Our target is an FHA domain-containing protein from Variovorax, possibly just one domain of it: MPQLILMDARGQVRQIPIALPSVSLGRSPSSDVVLDSKRASRAHAVIEVDGPKVFIIDMHSLNGTLVNGELIDRHQLAHGDSIEIGTVELRYVAQDQVLSEDEAMRLLTAPTLDTSAPGWDDWDYETERADVRGSLLQRSH

Our starting binder is a nanobody, numbered sequentially along its chain: QVQLQESGGGLVQPGGSLRLSCAASGSISSFFQTGWYRQPPGKQREWVATIMRSGLTDYADSVKGRFAISRDNAKNTVYLQMNDLKPEDTAVYYCNAFYEGQQSWGQGTQVTVSS

Structure prediction before any mutation:
Amino acid sequence: MPQLILMDARGQVRQIPIALPSVSLGRSPSSDVVLDSKRASRAHAVIEVDGPKVFIIDMHSLNGTLVNGELIDRHQLAHGDSIEIGTVELRYVAQDQVLSEDEAMRLLTAPTLDTSAPGWDDWDYETERADVRGSLLQRSH
Amino acid sequence: QVQLQESGGGLVQPGGSLRLSCAASGSISSFFQTGWYRQPPGKQREWVATIMRSGLTDYADSVKGRFAISRDNAKNTVYLQMNDLKPEDTAVYYCNAFYEGQQSWGQGTQVTVSS
């Protein structure tokens, strides 16, 4: 089961399994994943599971949804994708494994491994281990 | 390991301004989050401001509109511009960063706002 690992602007970490085919994310208390960020929209994004594929969809948010540093409206998530919604950073973890708190923190805060983006090979990748169990987050413009 | 060093604290009158600096030993463009906390006399450390890797910022309600966090990646430095200072802003100010699974703290810089 895929996971989301997230940290807010105050450094508080949560791990959330993606157990539903559709998971809403936003500042609203009615969201499936409630984001503690005034820079997040009340109904910010949705994660949708479509068979083996998982997508994040921005719901016309004010500040947008970034995946690996780029604004998206709809994006198929890959293991290790770094998602930013408001001042909340999230990491998509596609594998079904239990992570220790230290492993989750390293994955979430890794400078190079946060982004699947090519071209930053000078980071110390051996401090990362990408073992995964998950749930969903989002973007649209 | 990342080392952080704050500077720019001092004594200032109410309504005055200070700019704090936090110099880092590593590339700050690589940091997950960089932020400022403060510890008022006799109180627990409290969050002040954060700058995300993307450059997006957030602030505690008590400082919003008066404080501004920024960074200069070329100088490996994060700044906290503090305007319209009040006696309740008196504290030791710490910068912090998240990098490679660890949270790093500076040693702190004293800010005193004397009425």

All the structures are computed, and every effect on binding is judged from those predictions rather than measured.

We begin with two swaps, phenylalanine 32 to tyrosine in CDR1 and threonine 57 to isoleucine in CDR2. In the prediction, this mutant seems to bind about as strongly as the starting design. The new ring keeps the target's Glu89 and Thr109 but loses Met7 and Leu108. Position 57 still hydrogen-bonds to the target's Arg39, through its backbone. The starting sequence remains our working design.

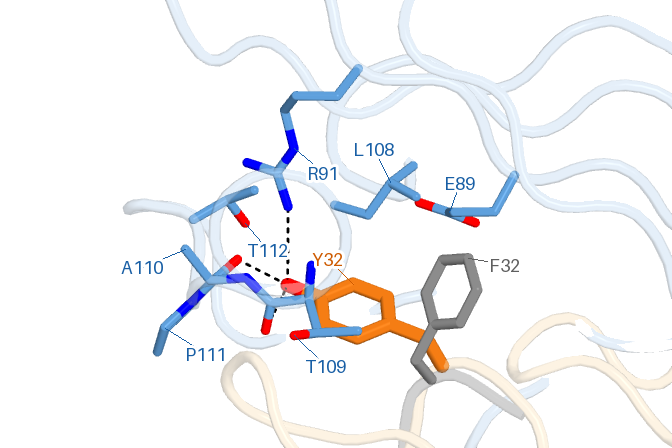
Phenylalanine 32 to tyrosine near target Glu89 and Thr109, with the old side chain gray, the new one orange and target residues blue. Only one of the repeated predictions is pictured each time, with dashes for its possible hydrogen bonds; a bond that most other predictions lack is treated as absent in the text.

Next, in CDR3, we change tyrosine 99 to leucine. The modelled mutant engages the target about as strongly as the working design. Either side chain only grazes the target's Thr109, so the ring probably contributes little. We keep the tyrosine.

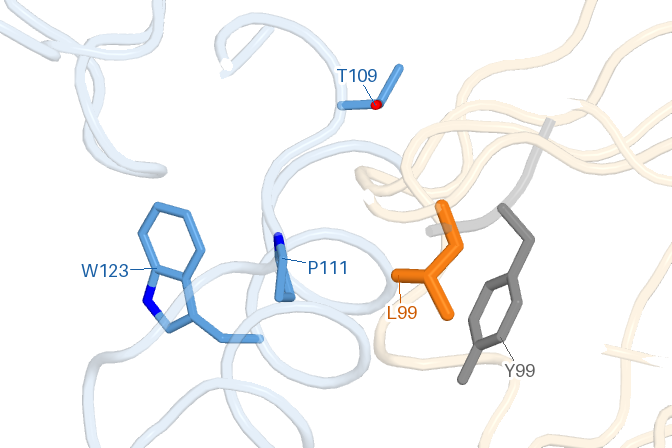
Tyrosine 99 to leucine, with target Thr109, Pro111 and Trp123.

Following a swap of glutamate 100 to glutamine, next door, predicted binding is essentially unchanged. The glutamate brushes the target's Thr109 and Pro111, while the glutamine forms backbone hydrogen bonding with Thr109. That brings no evident gain, and we leave it behind.

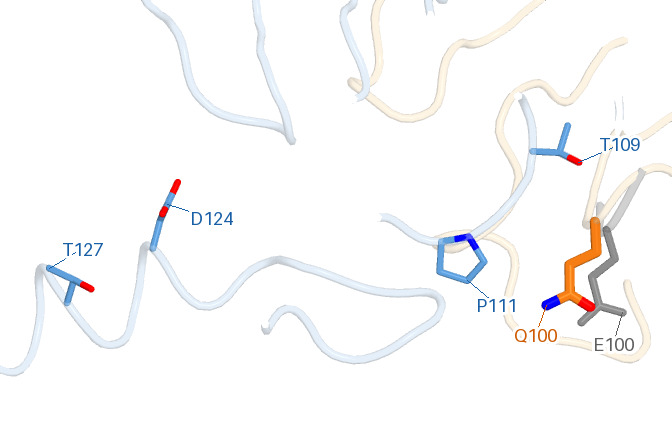
Glutamate 100 to glutamine, with target Thr109 and Pro111.

Further along CDR3, we evaluate glycine 101 to asparagine with glutamine 102 to leucine, and the pair helps predicted binding. The binder adopts a different pose. Where the glycine's backbone bonded to the target's Thr109, the asparagine hydrogen-bonds to Arg91 and rests against Glu103. Position 102 trades a glancing contact with Thr109 for one with Arg106. We cannot separate the two contributions, and both swaps enter the working design.

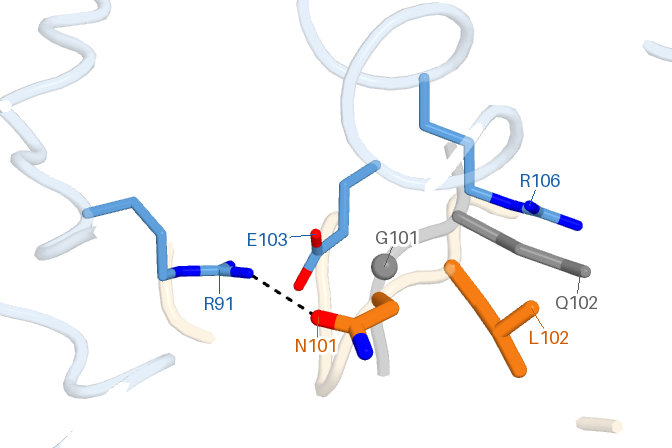
Glycine 101 to asparagine and glutamine 102 to leucine, with target Arg91, Glu103 and Arg106.

Now take phenylalanine 32 to aspartate with threonine 57 to arginine. This mutant seems, by prediction, to bind far less strongly, and it cannot be placed reliably on the target. The phenylalanine lay against the target's Ser82 and Glu89, and the threonine bonded to Arg39. Each swap could therefore put like charges together, though either might be responsible. We discard both.

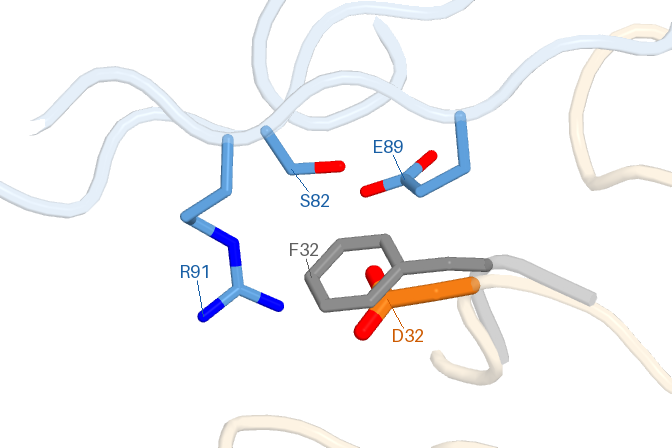
Phenylalanine 32 to aspartate, with target Ser82, Glu89 and Arg91.

With phenylalanine 98 to asparagine, in CDR3, the modelled binder engages the target less strongly. The ring lay against the target's Met7 and Arg106, whereas the small, polar amide hardly reaches Met7. The binder's Gln103 also loses its hydrogen bonding to Thr109. A broad hydrophobic face probably suits this spot, so the phenylalanine stays.

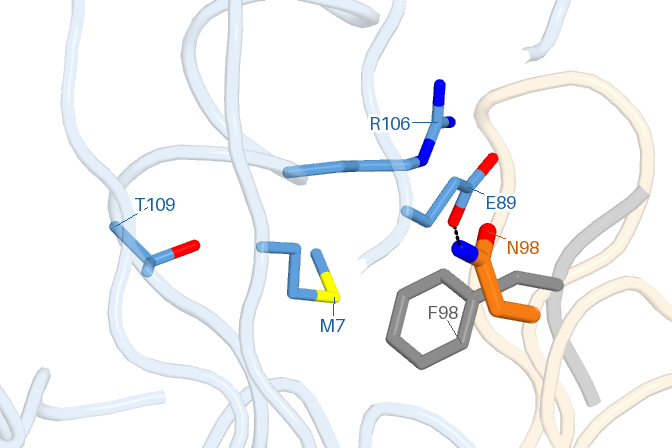
Phenylalanine 98 to asparagine, with target Met7, Arg106 and Thr109.

Following arginine 53 to alanine, in CDR2, predicted binding is severely impaired. The arginine leaned on the target's Gly69, while the alanine just skims Glu84 and the binder sits differently. So modest a contact hardly explains so large a loss. We retain the arginine.

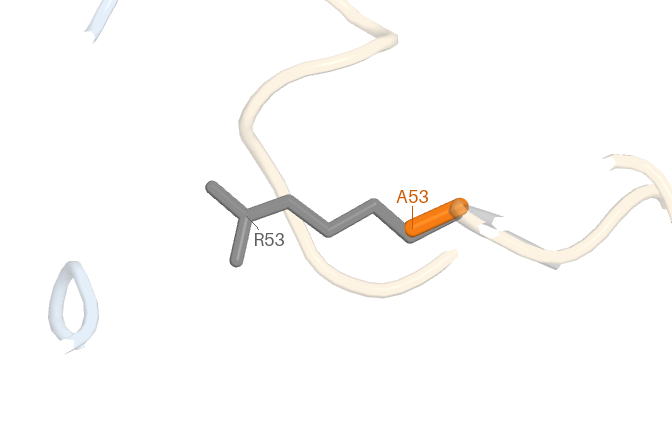
Arginine 53 to alanine, with no target residue close enough to be drawn.

We then evaluate threonine 57 to aspartate, which helps computed binding. The backbone hydrogen bond to the target's Arg39 survives, and the carboxylate adds a salt bridge to the same residue. This apparently outweighs some losses elsewhere, including the contact between binder Asn101 and target Glu103. Charge matching also fits the earlier mutants, where neutral isoleucine was tolerated and arginine belonged to a pair that fared badly. Asp57 joins the working design.

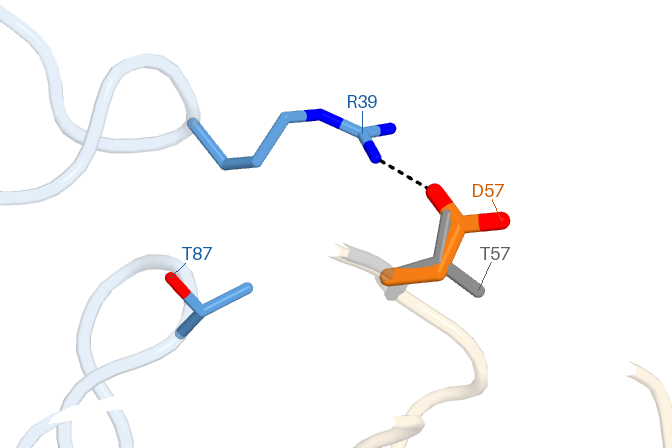
Threonine 57 to aspartate, with target Arg39 and Thr87.

Consider serine 54 to tyrosine in CDR2, together with phenylalanine 98 to tyrosine. The predicted binding seems far weaker than the working design's. Position 98 keeps the same partners, the target's Met7, Met105 and Thr109. At 54, the serine's backbone and side-chain hydrogen bonds to the target's Glu84 give way to a ring lying against Leu66, Gly69 and Glu84. Those bonds are a plausible cost, but neither swap is isolated, and neither is kept.

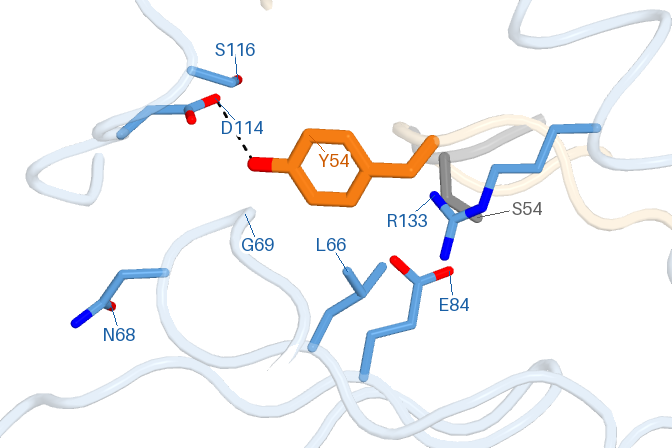
Serine 54 to tyrosine, with target Leu66, Gly69 and Glu84.

The mutant carrying threonine 50 to serine and arginine 53 to isoleucine, both in CDR2, engages the target far less strongly in the model. Serine preserves the threonine's contact and backbone-directed hydrogen bond with the target's Ala9. Position 53 stays at the fringe, near the target's Glu84. The contacts offer little explanation, although the alanine result casts suspicion on losing the arginine. We drop the pair.

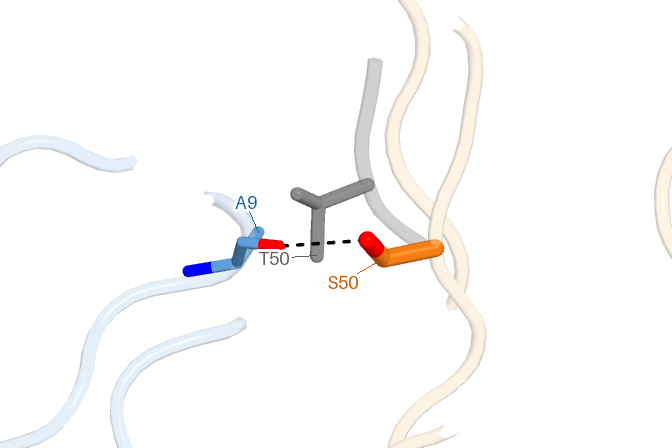
Threonine 50 to serine, with target Ala9.

Following glutamine 33 to aspartate, in CDR1, predicted binding is badly impaired, and no dependable arrangement emerges. The glutamine touched the target's Met7 and hydrogen-bonded to the backbone of Asp8. Aspartate is shorter and brings negative charge near the target's Asp8 and Glu89, which is probably a poor match. The working design is unchanged.

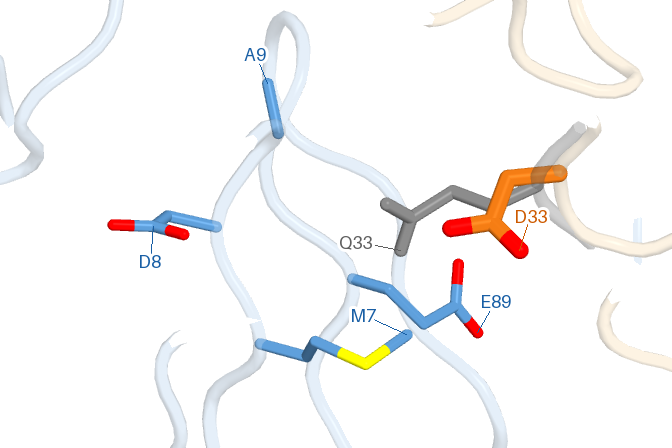
Glutamine 33 to aspartate, with target Met7, Asp8, Ala9 and Glu89.

In CDR2 we evaluate threonine 50 to leucine with leucine 56 to isoleucine, which greatly hurts predicted binding and leaves the binder's placement uncertain. Leucine lacks a hydroxyl to bond with the backbone of the target's Ala9. Isoleucine branches closer to the main chain, and may fit poorly where Leu56 met the target's Arg39, Asn63 and Gly86. Either could matter, and we take neither.

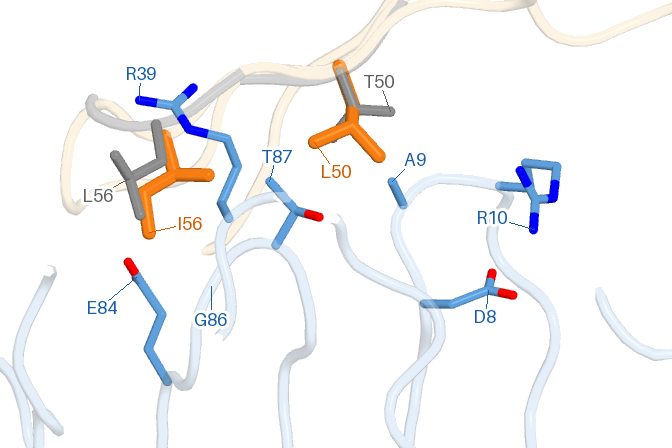
Threonine 50 to leucine and leucine 56 to isoleucine, with target Ala9, Arg39 and Gly86.

In the same loop, we change methionine 52 to lysine. This mutant seems to bind far less strongly in the prediction. Methionine spreads across the target's Glu84, Thr87, Val88 and Glu89. Lysine keeps only Thr87 of these, while hydrogen-bonding to the backbones of Met7 and Thr87. The binder's Arg53 gains a salt bridge to Glu89, but its Ser54 and Leu56 lose contacts. The new polar interactions apparently cannot replace a close, uncharged fit, so methionine stays.

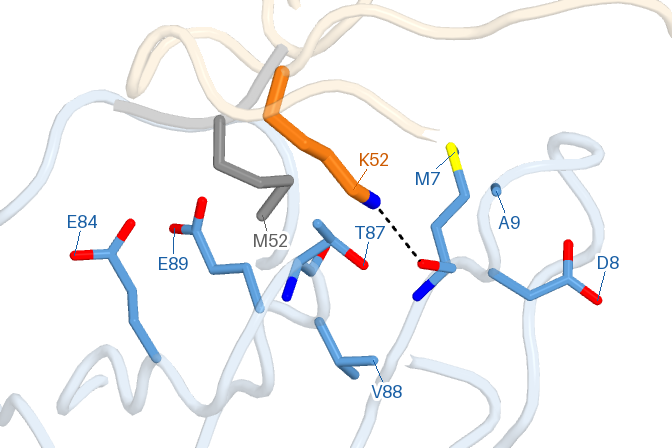
Methionine 52 to lysine, with target Met7, Glu84, Thr87, Val88 and Glu89.

With methionine 52 to tyrosine and asparagine 101 to serine, the modelled binder engages the target far less strongly and finds no trustworthy position. A rigid ring may not fit where methionine lay. Asn101, which by now bonds backbone to backbone with the target's Thr109 and touches Ala110, is shortened too. We cannot apportion the loss, and both swaps go.

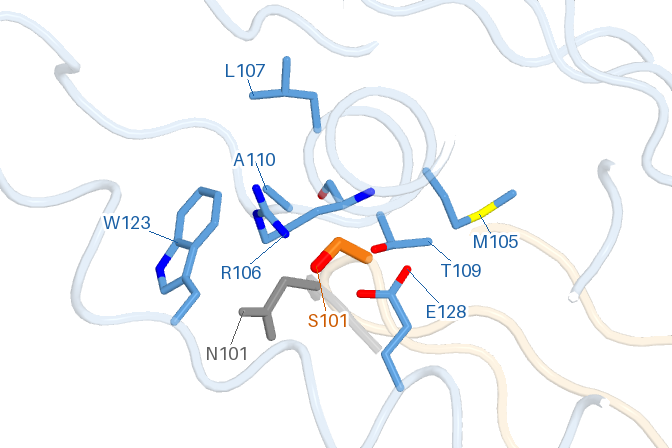
Asparagine 101 to serine, with target Arg106, Thr109 and Ala110.

Following arginine 53 to lysine, computed binding is about the same. Both residues make only faint contact with the target's Gly69 and Glu84. Set beside alanine and isoleucine, this suggests that a long, positive side chain is useful here, perhaps through attraction to nearby acidic groups. We stay with arginine.

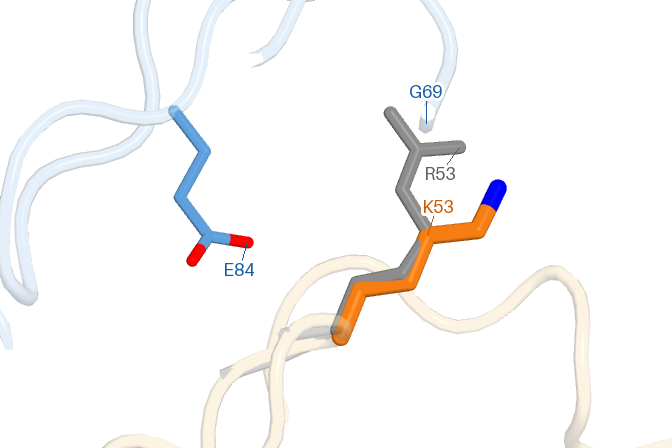
Arginine 53 to lysine, with target Gly69 and Glu84.

We also evaluate glutamine 33 to methionine, which helps predicted binding. The hydrogen bond to the target's Asp8 backbone disappears, but methionine keeps Met7 and also reaches Ala9 and Glu89. So that bond looks dispensable. Taken with the aspartate mutant, this suggests a site that favors a long, uncharged side chain. Met33 goes into the working design.

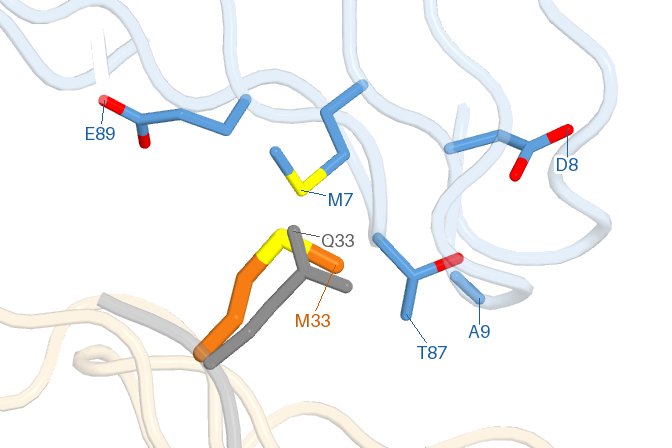
Glutamine 33 to methionine, with target Met7, Asp8, Ala9 and Glu89.

Now we try serine 54 to tryptophan with leucine 56 to phenylalanine. In the model, this mutant seems to bind far less strongly. Tryptophan touches the target's Leu66, Gly69 and Glu84 and still hydrogen-bonds to Glu84, but the bond from its backbone is gone. Phenylalanine keeps the target's Asn63 and Gly86 and loses Arg39. The binder's Met33 and Met52 lose contacts too, so the added bulk may be displacing the loops. We keep neither swap.

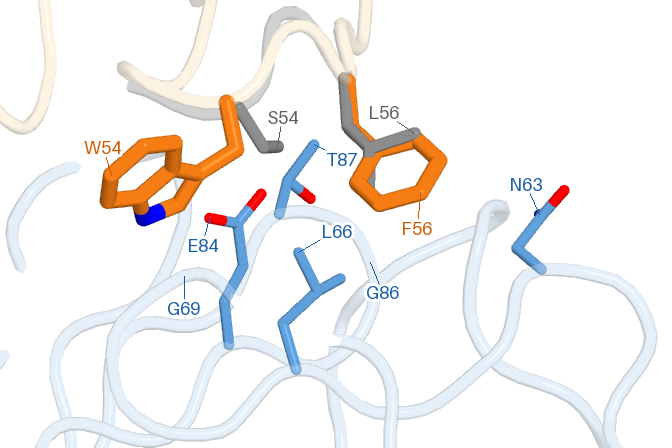
Serine 54 to tryptophan and leucine 56 to phenylalanine, with target Asn63, Leu66, Glu84 and Gly86.

With methionine 52 to isoleucine, the binder is predicted to engage the target far less strongly. Isoleucine holds the target's Glu84 and Thr87 but misses Val88 and Glu89, and the binder's Ser54 loses its backbone bond to Glu84. A new salt bridge from binder Asp61 to target Lys38 does not compensate. Hydrophobicity alone appears insufficient here, and methionine's reach and flexibility probably matter too. We keep it.

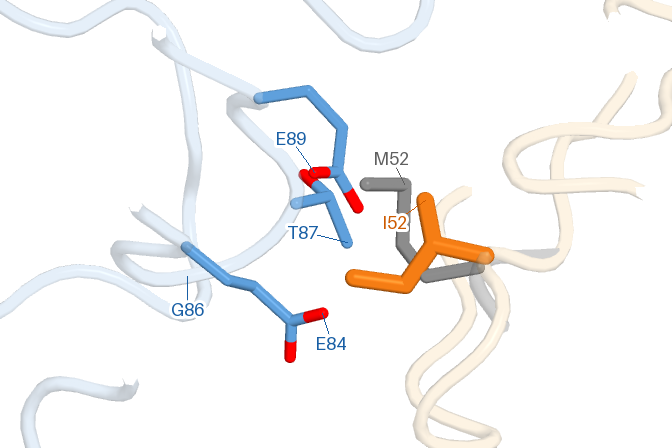
Methionine 52 to isoleucine, with target Glu84, Thr87 and Glu89.

The best design overall therefore carries glutamine 33 to methionine, threonine 57 to aspartate, glycine 101 to asparagine and glutamine 102 to leucine. Its interface is modelled with confidence, and it is predicted to bind far better than the start.

Here is its sequence: QVQLQESGGGLVQPGGSLRLSCAASGSISSFFMTGWYRQPPGKQREWVATIMRSGLDDYADSVKGRFAISRDNAKNTVYLQMNDLKPEDTAVYYCNAFYENLQSWGQGTQVTVSS

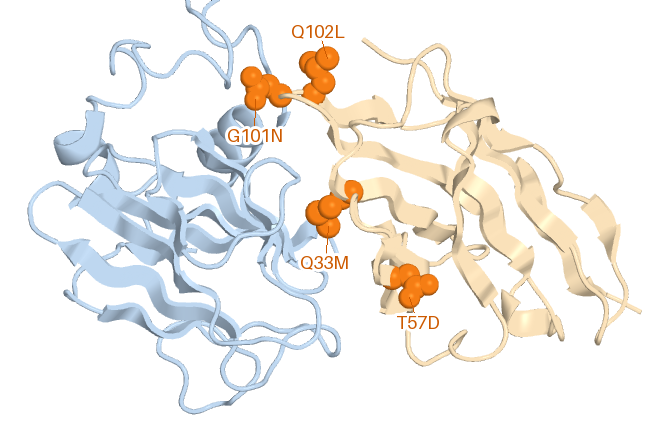
The whole final complex, with the target pale blue, the binder pale orange and the changed side chains as orange spheres.

So what does this target want? The predictions favor flexible, hydrophobic side chains at the center: the binder's Met33 against target Met7, Ala9 and Glu89, and its Met52 across Glu84, Thr87, Val88 and Glu89. They favor an aromatic ring at binder position 98, against Met7 and Thr109, and an acid at 57 to pair with Arg39. Position 53 does best long and positive, although its contacts do not show why.

The favored design also keeps small hydroxyl residues at 50 and 54, bonding to the target's Ala9 backbone and Glu84, with Leu56 and Phe32 fitting closely alongside, though these positions were only varied in pairs. Framework Tyr37 and Trp47 hold the target's Ala9 and Arg10, while CDR3's Asn101 and Leu102 end up bonding backbone to backbone with Ala110 and Thr109.

The predictions argue against an acid at binder position 33, any of the tested replacements for Met52, a small polar residue at 98 and loss of the charge at 53. More tentatively, they discourage an acid at 32, a base at 57, leucine at 50, and bulky rings at 54 and 56.